# Reading an antibody interface on a Streptomyces acyl carrier protein

The starting design is an antibody Fv, a pair of heavy and light variable domains, for which the model finds no dependable placement on the target, an acyl carrier protein from Streptomyces. Every structure and binding effect here comes from computation, not measurement.

Target: MQDLDDFVFLVSSEIGIPVTRDNVGASFDELPRWDSMLMLALLVMLERETQRRIAVPDALESTSLLDLYELAVAP

Starting design: VH: QVQLVQSGAEVRKPGASTKVSCKASGYTFTLYGIHWVRQAPGQGLEWMGIISTLMDTTTYAQKLQGRVTMTRDTSTSTVYMELSSLRSEDTAVYYCARRIPDKGSLSHAVAYWGQGTLVTVSS VL: QSVLTQPSSVSGTPGQRVTISCSGSSSNIGSGSVNWYQQLPGTAPKLLIYGNNKRPSGVPDRFSGSKSGTSASLAISGLQSEDEADYYCAARDSSDNTVVFGGGTKLTVL

Co-folded model of the target and the binder:
Amino acid sequence: MQDLDDFVFLVSSEIGIPVTRDNVGASFDELPRWDSMLMLALLVMLERETQRRIAVPDALESTSLLDLYELAVAP
Amino acid sequence: QVQLVQSGAEVRKPGASTKVSCKASGYTFTLYGIHWVRQAPGQGLEWMGIISTLMDTTTYAQKLQGRVTMTRDTSTSTVYMELSSLRSEDTAVYYCARRIPDKGSLSHAVAYWGQGTLVTVSS
Amino acid sequence: QSVLTQPSSVSGTPGQRVTISCSGSSSNIGSGSVNWYQQLPGTAPKLLIYGNNKRPSGVPDRFSGSKSGTSASLAISGLQSEDEADYYCAARDSSDNTVVFGGGTKLTVL
């Protein structure tokens, strides 16, 4: 949960999408300013910050930022 | 190596504006936002805001909302902080800063600091 | 008034262990990582601890951090005269995605 709050801050500050804990689970279609071209920038950030590889097909199956977060931090 | 180089010291009168620049080098400019932090003489650190260099979007400290504007120029890898309606209590050293890339966790800690820019507001 | 509360000063003698506390709330320390900064006179702050307890390269292991609930602590073991500095905690505020600092603690080495 602490890492989720840090994720929300990083997405808001680095990617520029106005994300909060309240809307991190919303589908991408419902997020303000979401653009599918931002997916690559987000994956680059997550892989750099978590040091974990994220398979692009798995990322493309995600429907929310919360799904991507859980994919990046899953054991 | 990551460097943040700021513009030089300024003296301004109350009611004027100041615009401090922060030129980044040694990394891909759009991958990291830039924070601004100020410190009045003899006082603690005060966070002012952050700009996303990717999207050119900002979050400002509530206290400064309406007086601060942060912008960036990707062609020069430079961020600007403009503070308007200056008062004597705005006298401070102004720092730009970038976060550490965290190996194995999601960190928002700033680690690379500019050298600081003293802005003096004096009549 | 800083959002995060730190003691204004702490002192110790060389070789001692000292701690600096940082008290916040559920919206900041309670919902995110705590970072610590060291500031020597006339210089920019230096990141000392991030992610509650991680040290950047070049920071000695006698500096350590911890967090519990809405409070955090920086510990300095084997105190040395060069540790005399100001120390700041920082955290994110989850209510508005801003960063908040403590008011700073002056460490004096006697």

Binder residues carry H: or L: for heavy or light chain, and unprefixed residues are the target's. Numbering runs sequentially along each chain, not by an antibody scheme. Each trial is compared with the parent sequence, the best design so far.

## Trial 1

H:p.Gly33Asp/L:p.Ser33Lys makes the design less likely to bind, by the model. The swaps put charges at small, neutral positions in CDR-H1 and CDR-L1. Neither version settles on the target, so contacts cannot explain the drop. The parent sequence stays.

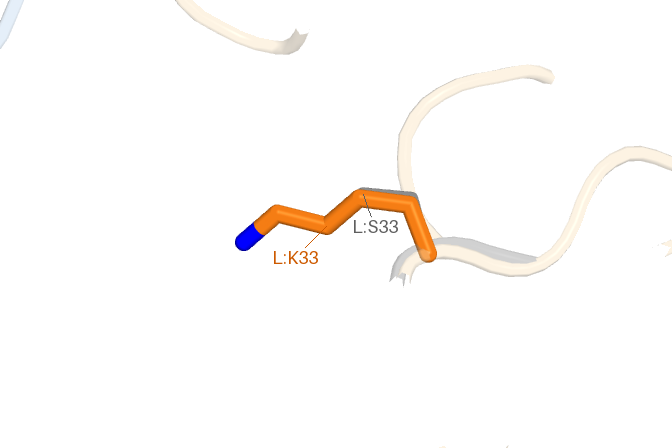
L:p.Ser33Lys, with the old binder laid onto the new pose, the old side chain gray and the new orange; target residues, otherwise blue, are too distant to appear. The close-ups each come from a single predicted structure, whose polar contacts are dashed; some don't hold up in repeat predictions, and the text doesn't count them.

## Trial 2

With H:p.Thr57Asn/L:p.Ser31His, the model rates binding more likely. A defined pose now appears: H:Asn57 in CDR-H2 hydrogen-bonds to the Ser12 backbone and rests against Gly16, while L:His31 in CDR-L1 lies against Asp5. Asparagine's amide suits exposed backbone, though either swap could be responsible. Both enter the parent sequence.

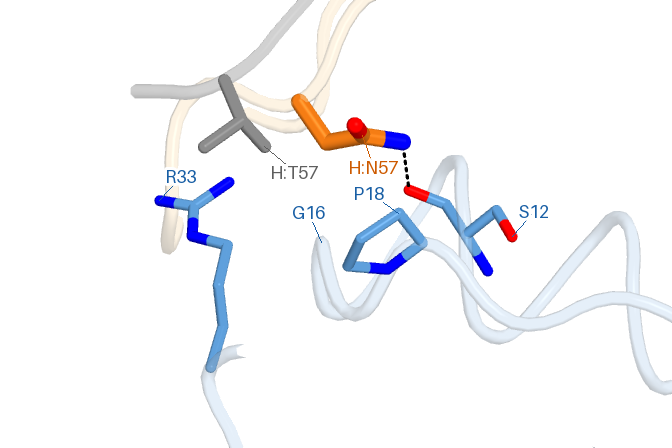
H:p.Thr57Asn with Ser12, Gly16, Pro18 and Arg33.

## Trial 3

H:p.Asp102Asn/H:p.Lys103Tyr leaves the design about as likely to bind, by the model. In CDR-H3, H:Asn102 grazes Glu49 just as the aspartate does, and H:Tyr103 gives up the lysine's packing on Gln51 without finding another partner. These side chains seem to contribute little here. Neither swap is kept.

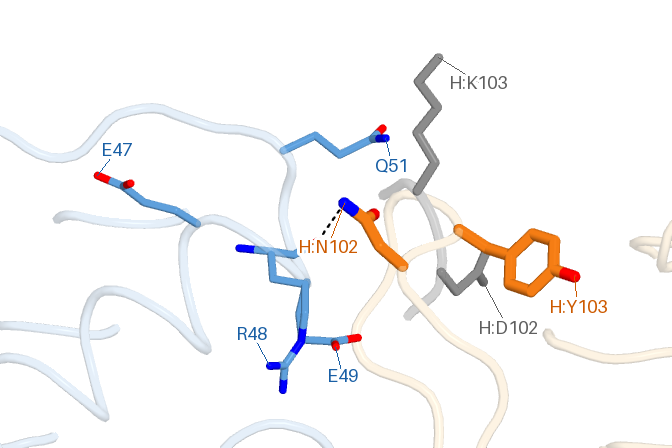
H:p.Asp102Asn/H:p.Lys103Tyr with Glu47, Arg48, Glu49 and Gln51.

## Trial 4

After H:p.Asn57Ser/H:p.Arg99Met, binding is far less likely, by the model, and the pose becomes uncertain. In the parent sequence, H:Arg99 of CDR-H3 packs on Leu10 and Glu14 and forms salt bridges with Glu14 and Glu49. Methionine cannot pair with those acids, and serine may be too short to reach the Ser12 backbone as H:Asn57 does. Either loss could matter, and both swaps are dropped.

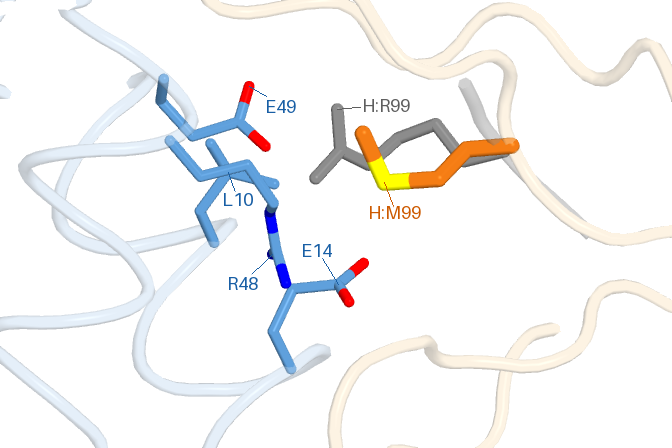
H:p.Arg99Met, laid onto the earlier pose, with Leu10, Glu14, Arg48 and Glu49.

## Trial 5

The model finds H:p.Leu54Ala/H:p.Pro101Trp less likely to bind. Beforehand, H:Leu54 in CDR-H2 packs on Ile15 and H:Pro101 in CDR-H3 brushes Arg48; afterwards, no reliable pose remains. Alanine may surrender a hydrophobic contact, while tryptophan adds bulk and removes proline's restraint on the loop. The parent sequence stands.

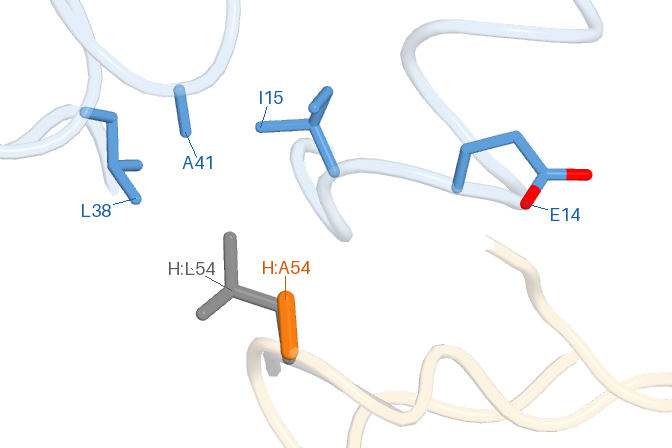
H:p.Leu54Ala with Glu14, Ile15, Leu38 and Ala41.

## Trial 6

H:p.Tyr32Phe/L:p.Arg92Ile is more likely to bind, by the model. H:Phe32 in CDR-H1 keeps the tyrosine's packing on Arg48. In CDR-L3, L:Ile92 packs on Asp6 and Phe9, giving up the arginine's salt bridge to Asp6 and contact with Asp5. A compact hydrocarbon may suit the Phe9 ring better than a charge does.

Elsewhere, L:Ser33 gains a hydrogen bond to Asp6 and H:Leu106 reaches Tyr69, while H:Asp56 loses its salt bridge to Arg33. Both swaps carry forward.

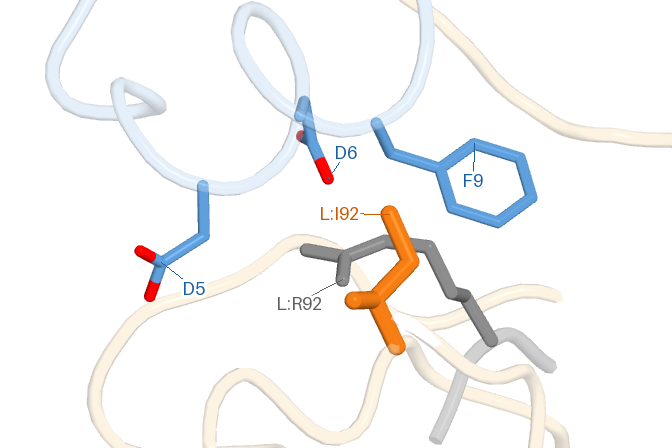
L:p.Arg92Ile with Asp5, Asp6 and Phe9.

## Trial 7

H:p.Ser52Arg/H:p.Ser107Thr leaves the design much less likely to bind, by the model, with no settled pose. H:Ser52 in CDR-H2 normally sits against Ser13 and hydrogen-bonds to the Glu14 backbone, whereas H:Ser107 in CDR-H3 only skims Leu10. Crowding by arginine at such close range is a plausible cause, although the swaps are not separated. Both are discarded.

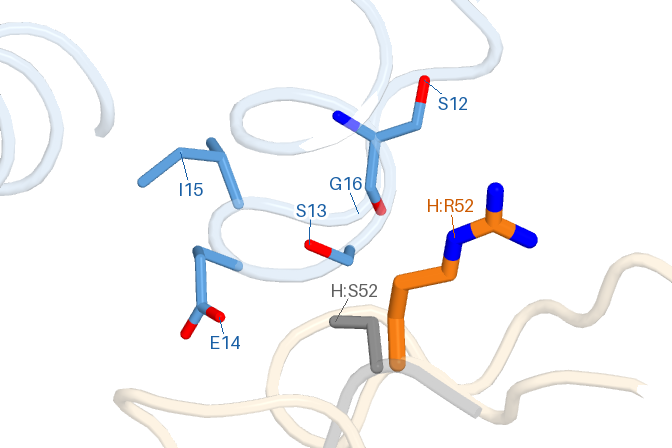
H:p.Ser52Arg with Ser12, Ser13, Glu14, Ile15 and Gly16.

## Trial 8

Binding becomes more likely, by the model, with H:p.Leu31Ile/H:p.His108Ile/L:p.Gly32Ser. H:Ile108 in CDR-H3 extends the histidine's Phe9 contact to Leu10, a natural match for this hydrophobic patch. In CDR-L1, where glycine only grazes Asp3, L:Ser32 hydrogen-bonds to Asp6, as the L:Ser33 backbone now does too.

H:Ile31 in CDR-H1 stays at the fringe of Glu14 and Arg48, and H:Pro101 gains packing on Arg48. Better packing and polar pairing may both help. All three swaps join the parent sequence.

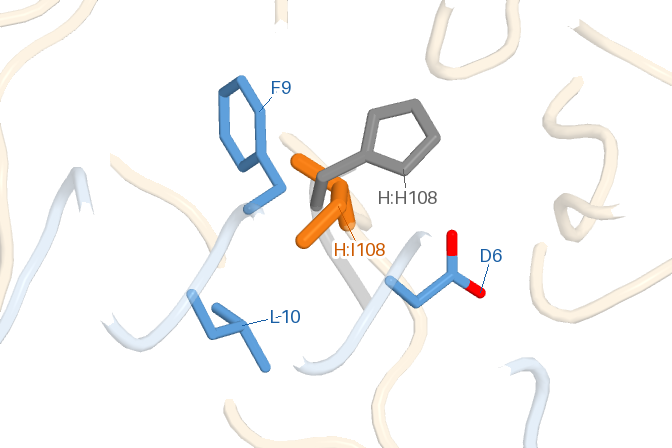
H:p.His108Ile with Asp6, Phe9 and Leu10.

## Trial 9

For H:p.Phe32Tyr/H:p.Lys103Ala, the modelled likelihood of binding is essentially unchanged. Either ring at H:32 now only brushes Glu14 and Arg48, with tyrosine also skimming Glu49. H:Ala103 trades packing on Gln51 for a faint touch on Glu49. H:Asp102 gains a salt bridge to Arg48 but nears the like-charged Glu49, and the H:Gly33 backbone loses its hydrogen bond to Glu14. Gains and losses may cancel, and the parent sequence is retained.

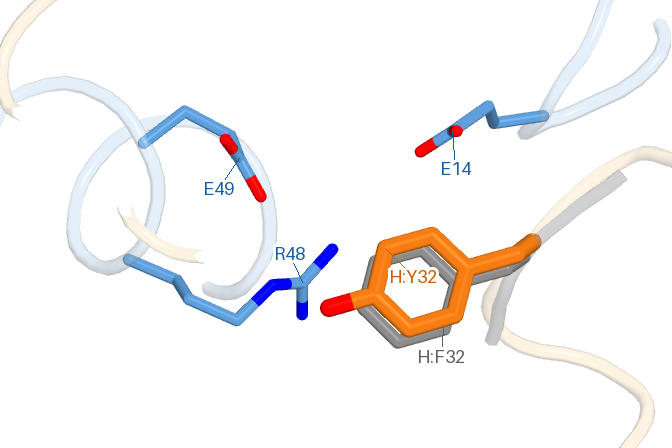
H:p.Phe32Tyr with Glu14, Arg48 and Glu49.

## Trial 10

H:p.Phe32Ile/H:p.Arg99Ser/H:p.Gly104Asn is far less likely to bind, by the model, which can no longer place it reliably. The ring at H:32 makes only light contact, but serine cannot replace H:Arg99's salt bridges to Glu14 and Glu49. H:Gly104 in CDR-H3 bonds through its backbone to Gln2 and the Glu49 backbone, an arrangement a side chain might disturb. None of the swaps is kept.

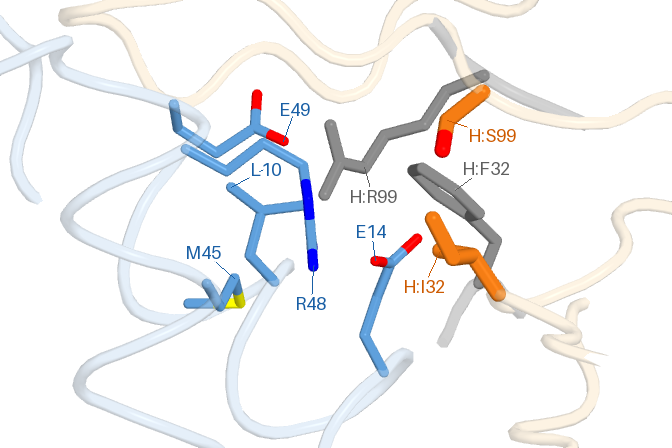
H:p.Arg99Ser/H:p.Phe32Ile, laid onto the earlier pose, with Leu10, Glu14, Met45, Arg48 and Glu49.

## Trial 11

The model judges H:p.Ser107Pro/L:p.Thr98Val more likely to bind. Direct contacts explain little: H:107 shifts from grazing Asp6 to grazing Glu49, and L:98 in CDR-L3 remains at the edge of Phe9.

Proline may instead help shape CDR-H3, where H:Pro101 now packs on Gln51 and H:Asp102 makes a backbone-to-backbone hydrogen bond with Glu49. H:Asn57 also bonds to the Ser13 backbone, while H:Leu54 leaves Ile15 and H:Met55 leaves Arg33. Both swaps are adopted.

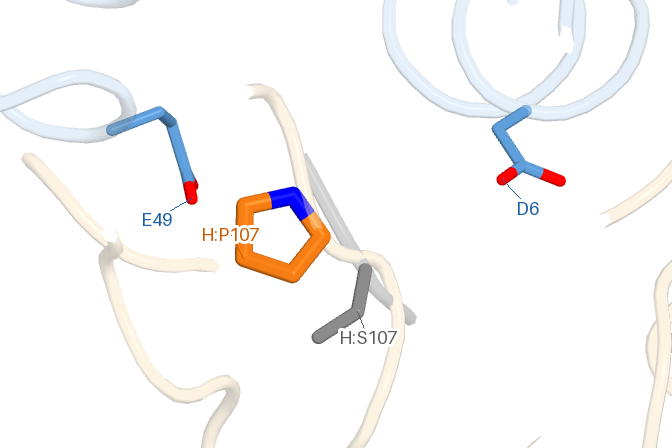
H:p.Ser107Pro with Asp6 and Glu49.

## Trial 12

With H:p.Pro101Arg/L:p.Ser32Arg, the design is much less likely to bind, by the model. L:Arg32 replaces serine's hydrogen bond to Asp6 with a salt bridge and also engages Asp5. However, H:Arg101 loses proline's Gln51 contact and sits against Glu49 and the like-charged Arg48.

The pose shifts, restoring the Ile15 and Arg33 contacts but parting framework residue H:Trp47 from Phe9, H:Asn57 from Ser13 and H:Asp102 from the Glu49 backbone. A new salt bridge apparently cannot pay for this rearrangement. The parent sequence stays.

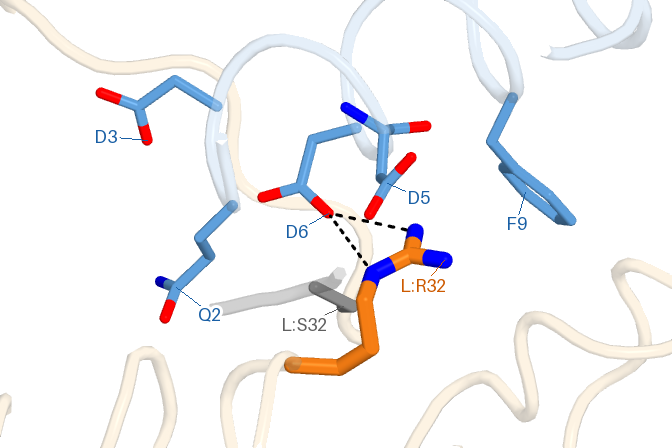
L:p.Ser32Arg with Gln2, Asp3, Asp5, Asp6 and Phe9.

## Trial 13

H:p.Gly33Ser/L:p.Ile92Gly makes binding far less likely, by the model. H:Ser33 still hydrogen-bonds to Glu14, as the glycine backbone does in the parent sequence. L:Gly92, though, has no side chain to lay against Phe9, and H:His35 and H:Trp47 lose that ring too. Uncovering Phe9 is a likely cost, although the H:33 swap may contribute. Neither carries forward.

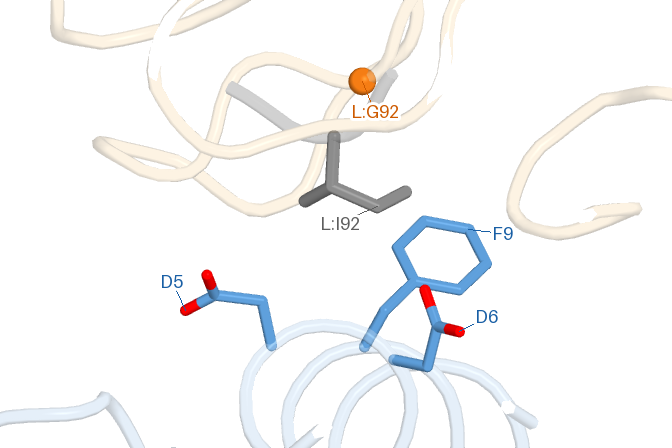
L:p.Ile92Gly with Asp5, Asp6 and Phe9.

## Trial 14

By the model, H:p.Arg99His/H:p.Leu106Tyr/H:p.Pro107Ile is much less likely to bind, and its placement is uncertain. Histidine is shorter than H:Arg99 and usually neutral, a poor substitute between Glu14 and Glu49. Tyrosine brings bulk and a hydroxyl to where H:Leu106 nestles among Phe7, Leu10, Leu46, Glu49, Thr50, Tyr69 and Val73. Isoleucine removes the rigidity of H:Pro107. Any of these CDR-H3 swaps could be costly, and all are dropped.

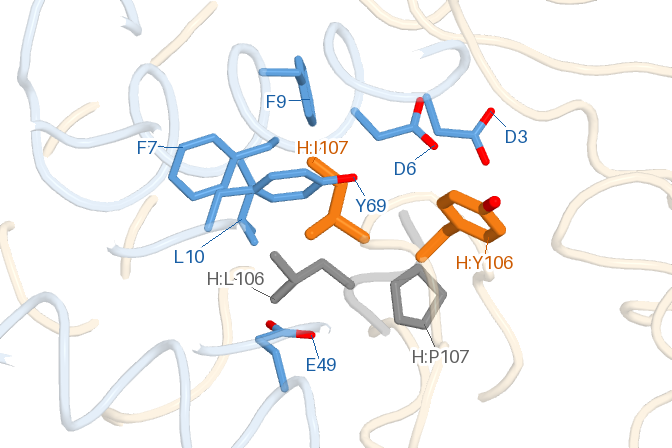
H:p.Leu106Tyr/H:p.Pro107Ile, laid onto the earlier pose, with Asp6, Phe7, Phe9, Leu10, Glu49 and Tyr69.

## Trial 15

H:p.Leu106Phe/L:p.Asn52Arg is less likely to bind, by the model. H:Phe106 touches the same residues as leucine, and L:52 in CDR-L2 merely moves from skimming Asp3 to skimming Met1, so the direct contacts offer little explanation. The larger ring may nudge CDR-H3: H:Arg99 approaches Arg48, H:Pro101 leaves Gln51, and H:Lys103 exchanges its backbone hydrogen bond to Gln51 for packing. The parent sequence is unchanged.

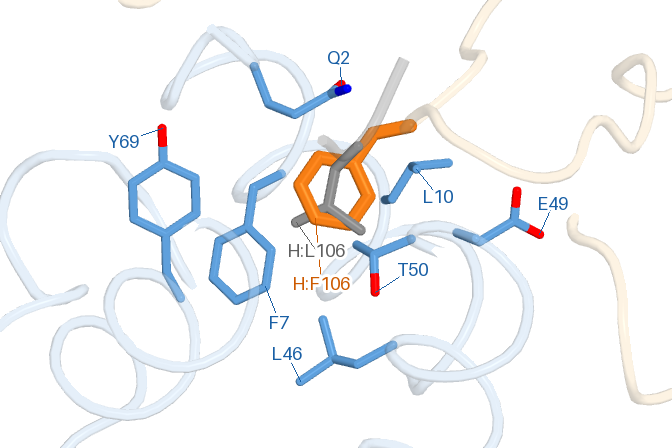
H:p.Leu106Phe with Phe7, Leu10, Leu46, Glu49, Thr50 and Tyr69.

## Trial 16

H:p.Lys103Ala/H:p.Leu106Pro makes the design far more likely to bind, by the model. H:Ala103 packs on Gln51 in place of the earlier backbone hydrogen bond. H:Pro106 abandons leucine's largely hydrophobic pocket and only brushes Gln2 and Asp6. The pose shifts, and the backbones of H:Ser105 and H:Ile31 hydrogen-bond to the Met1 backbone and Arg48 respectively, while H:Asp102 releases the Glu49 backbone.

Adjacent prolines may hold CDR-H3 in a shape worth more than the lost packing. The alanine swap brings no gain in trial 9, which hints at the proline, but its partner swap and parent sequence differ there. Both swaps are kept.

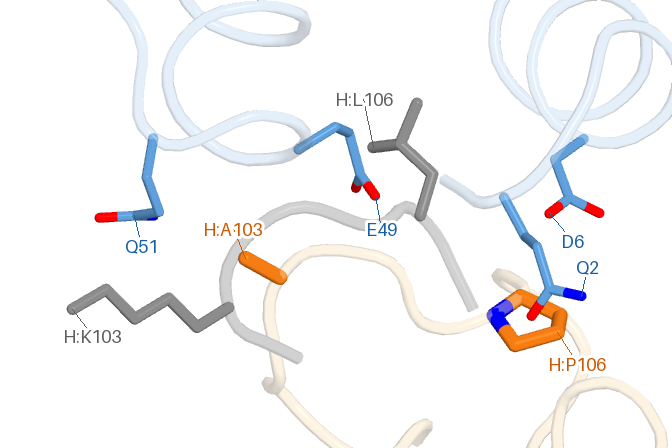
H:p.Leu106Pro/H:p.Lys103Ala, with the old binder laid onto the new pose, beside Gln2, Asp6, Glu49 and Gln51.

## The resulting design

The best design overall comes from trial 16 and combines the swaps of trials 2, 6, 8, 11 and 16. By the model, it is far more likely to bind than the starting design, and its interface is predicted with confidence.

Final design: VH: QVQLVQSGAEVRKPGASTKVSCKASGYTFTIFGIHWVRQAPGQGLEWMGIISTLMDNTTYAQKLQGRVTMTRDTSTSTVYMELSSLRSEDTAVYYCARRIPDAGSPPIAVAYWGQGTLVTVSS VL: QSVLTQPSSVSGTPGQRVTISCSGSSSNIGHSSVNWYQQLPGTAPKLLIYGNNKRPSGVPDRFSGSKSGTSASLAISGLQSEDEADYYCAAIDSSDNVVVFGGGTKLTVL

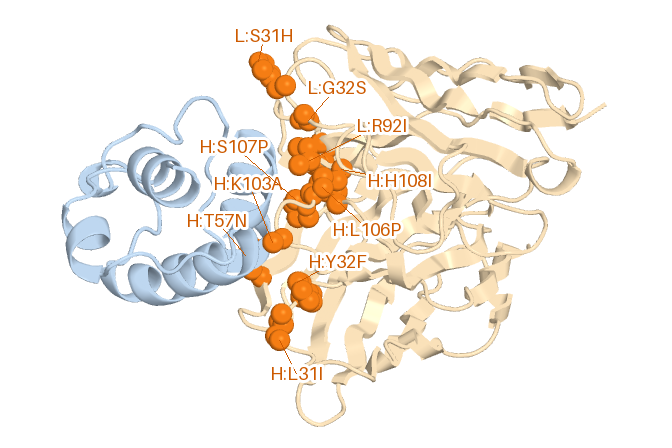
The whole final complex, with the target pale blue, the binder pale orange and side chains that differ from the start as orange spheres.

## What this target wants

The predictions favor a hydrophobic cradle for Phe9, built from H:His35, H:Trp47, H:Ile50, H:Pro107, H:Ile108, L:Ile92 and L:Val99. Branched aliphatic side chains suit H:108 and L:92.

Around it, they favor compact polar groups that meet the target's backbone: H:Ser52 at Glu14, H:Asn57 at Ser12 and Ser13, and L:Asn97 at Val8 and Val19. Small residues also suit the acidic N-terminal stretch, where the backbones of L:Ser32 and L:Ser33 bond to Asp5 and Asp3.

In CDR-H3, they favor prolines at H:106 and H:107 and a long positive side chain at H:99, whose arginine pairs with Glu49 in the final pose despite lying near Arg48. Every variant replacing that arginine is predicted to be far less likely to bind, though each carries other swaps.

With the same caution about grouped swaps, the predictions argue against stripping the side chain from L:92, placing bulk at H:52 or H:101, putting an aromatic ring at H:106, or adding arginines simply because the target is acidic.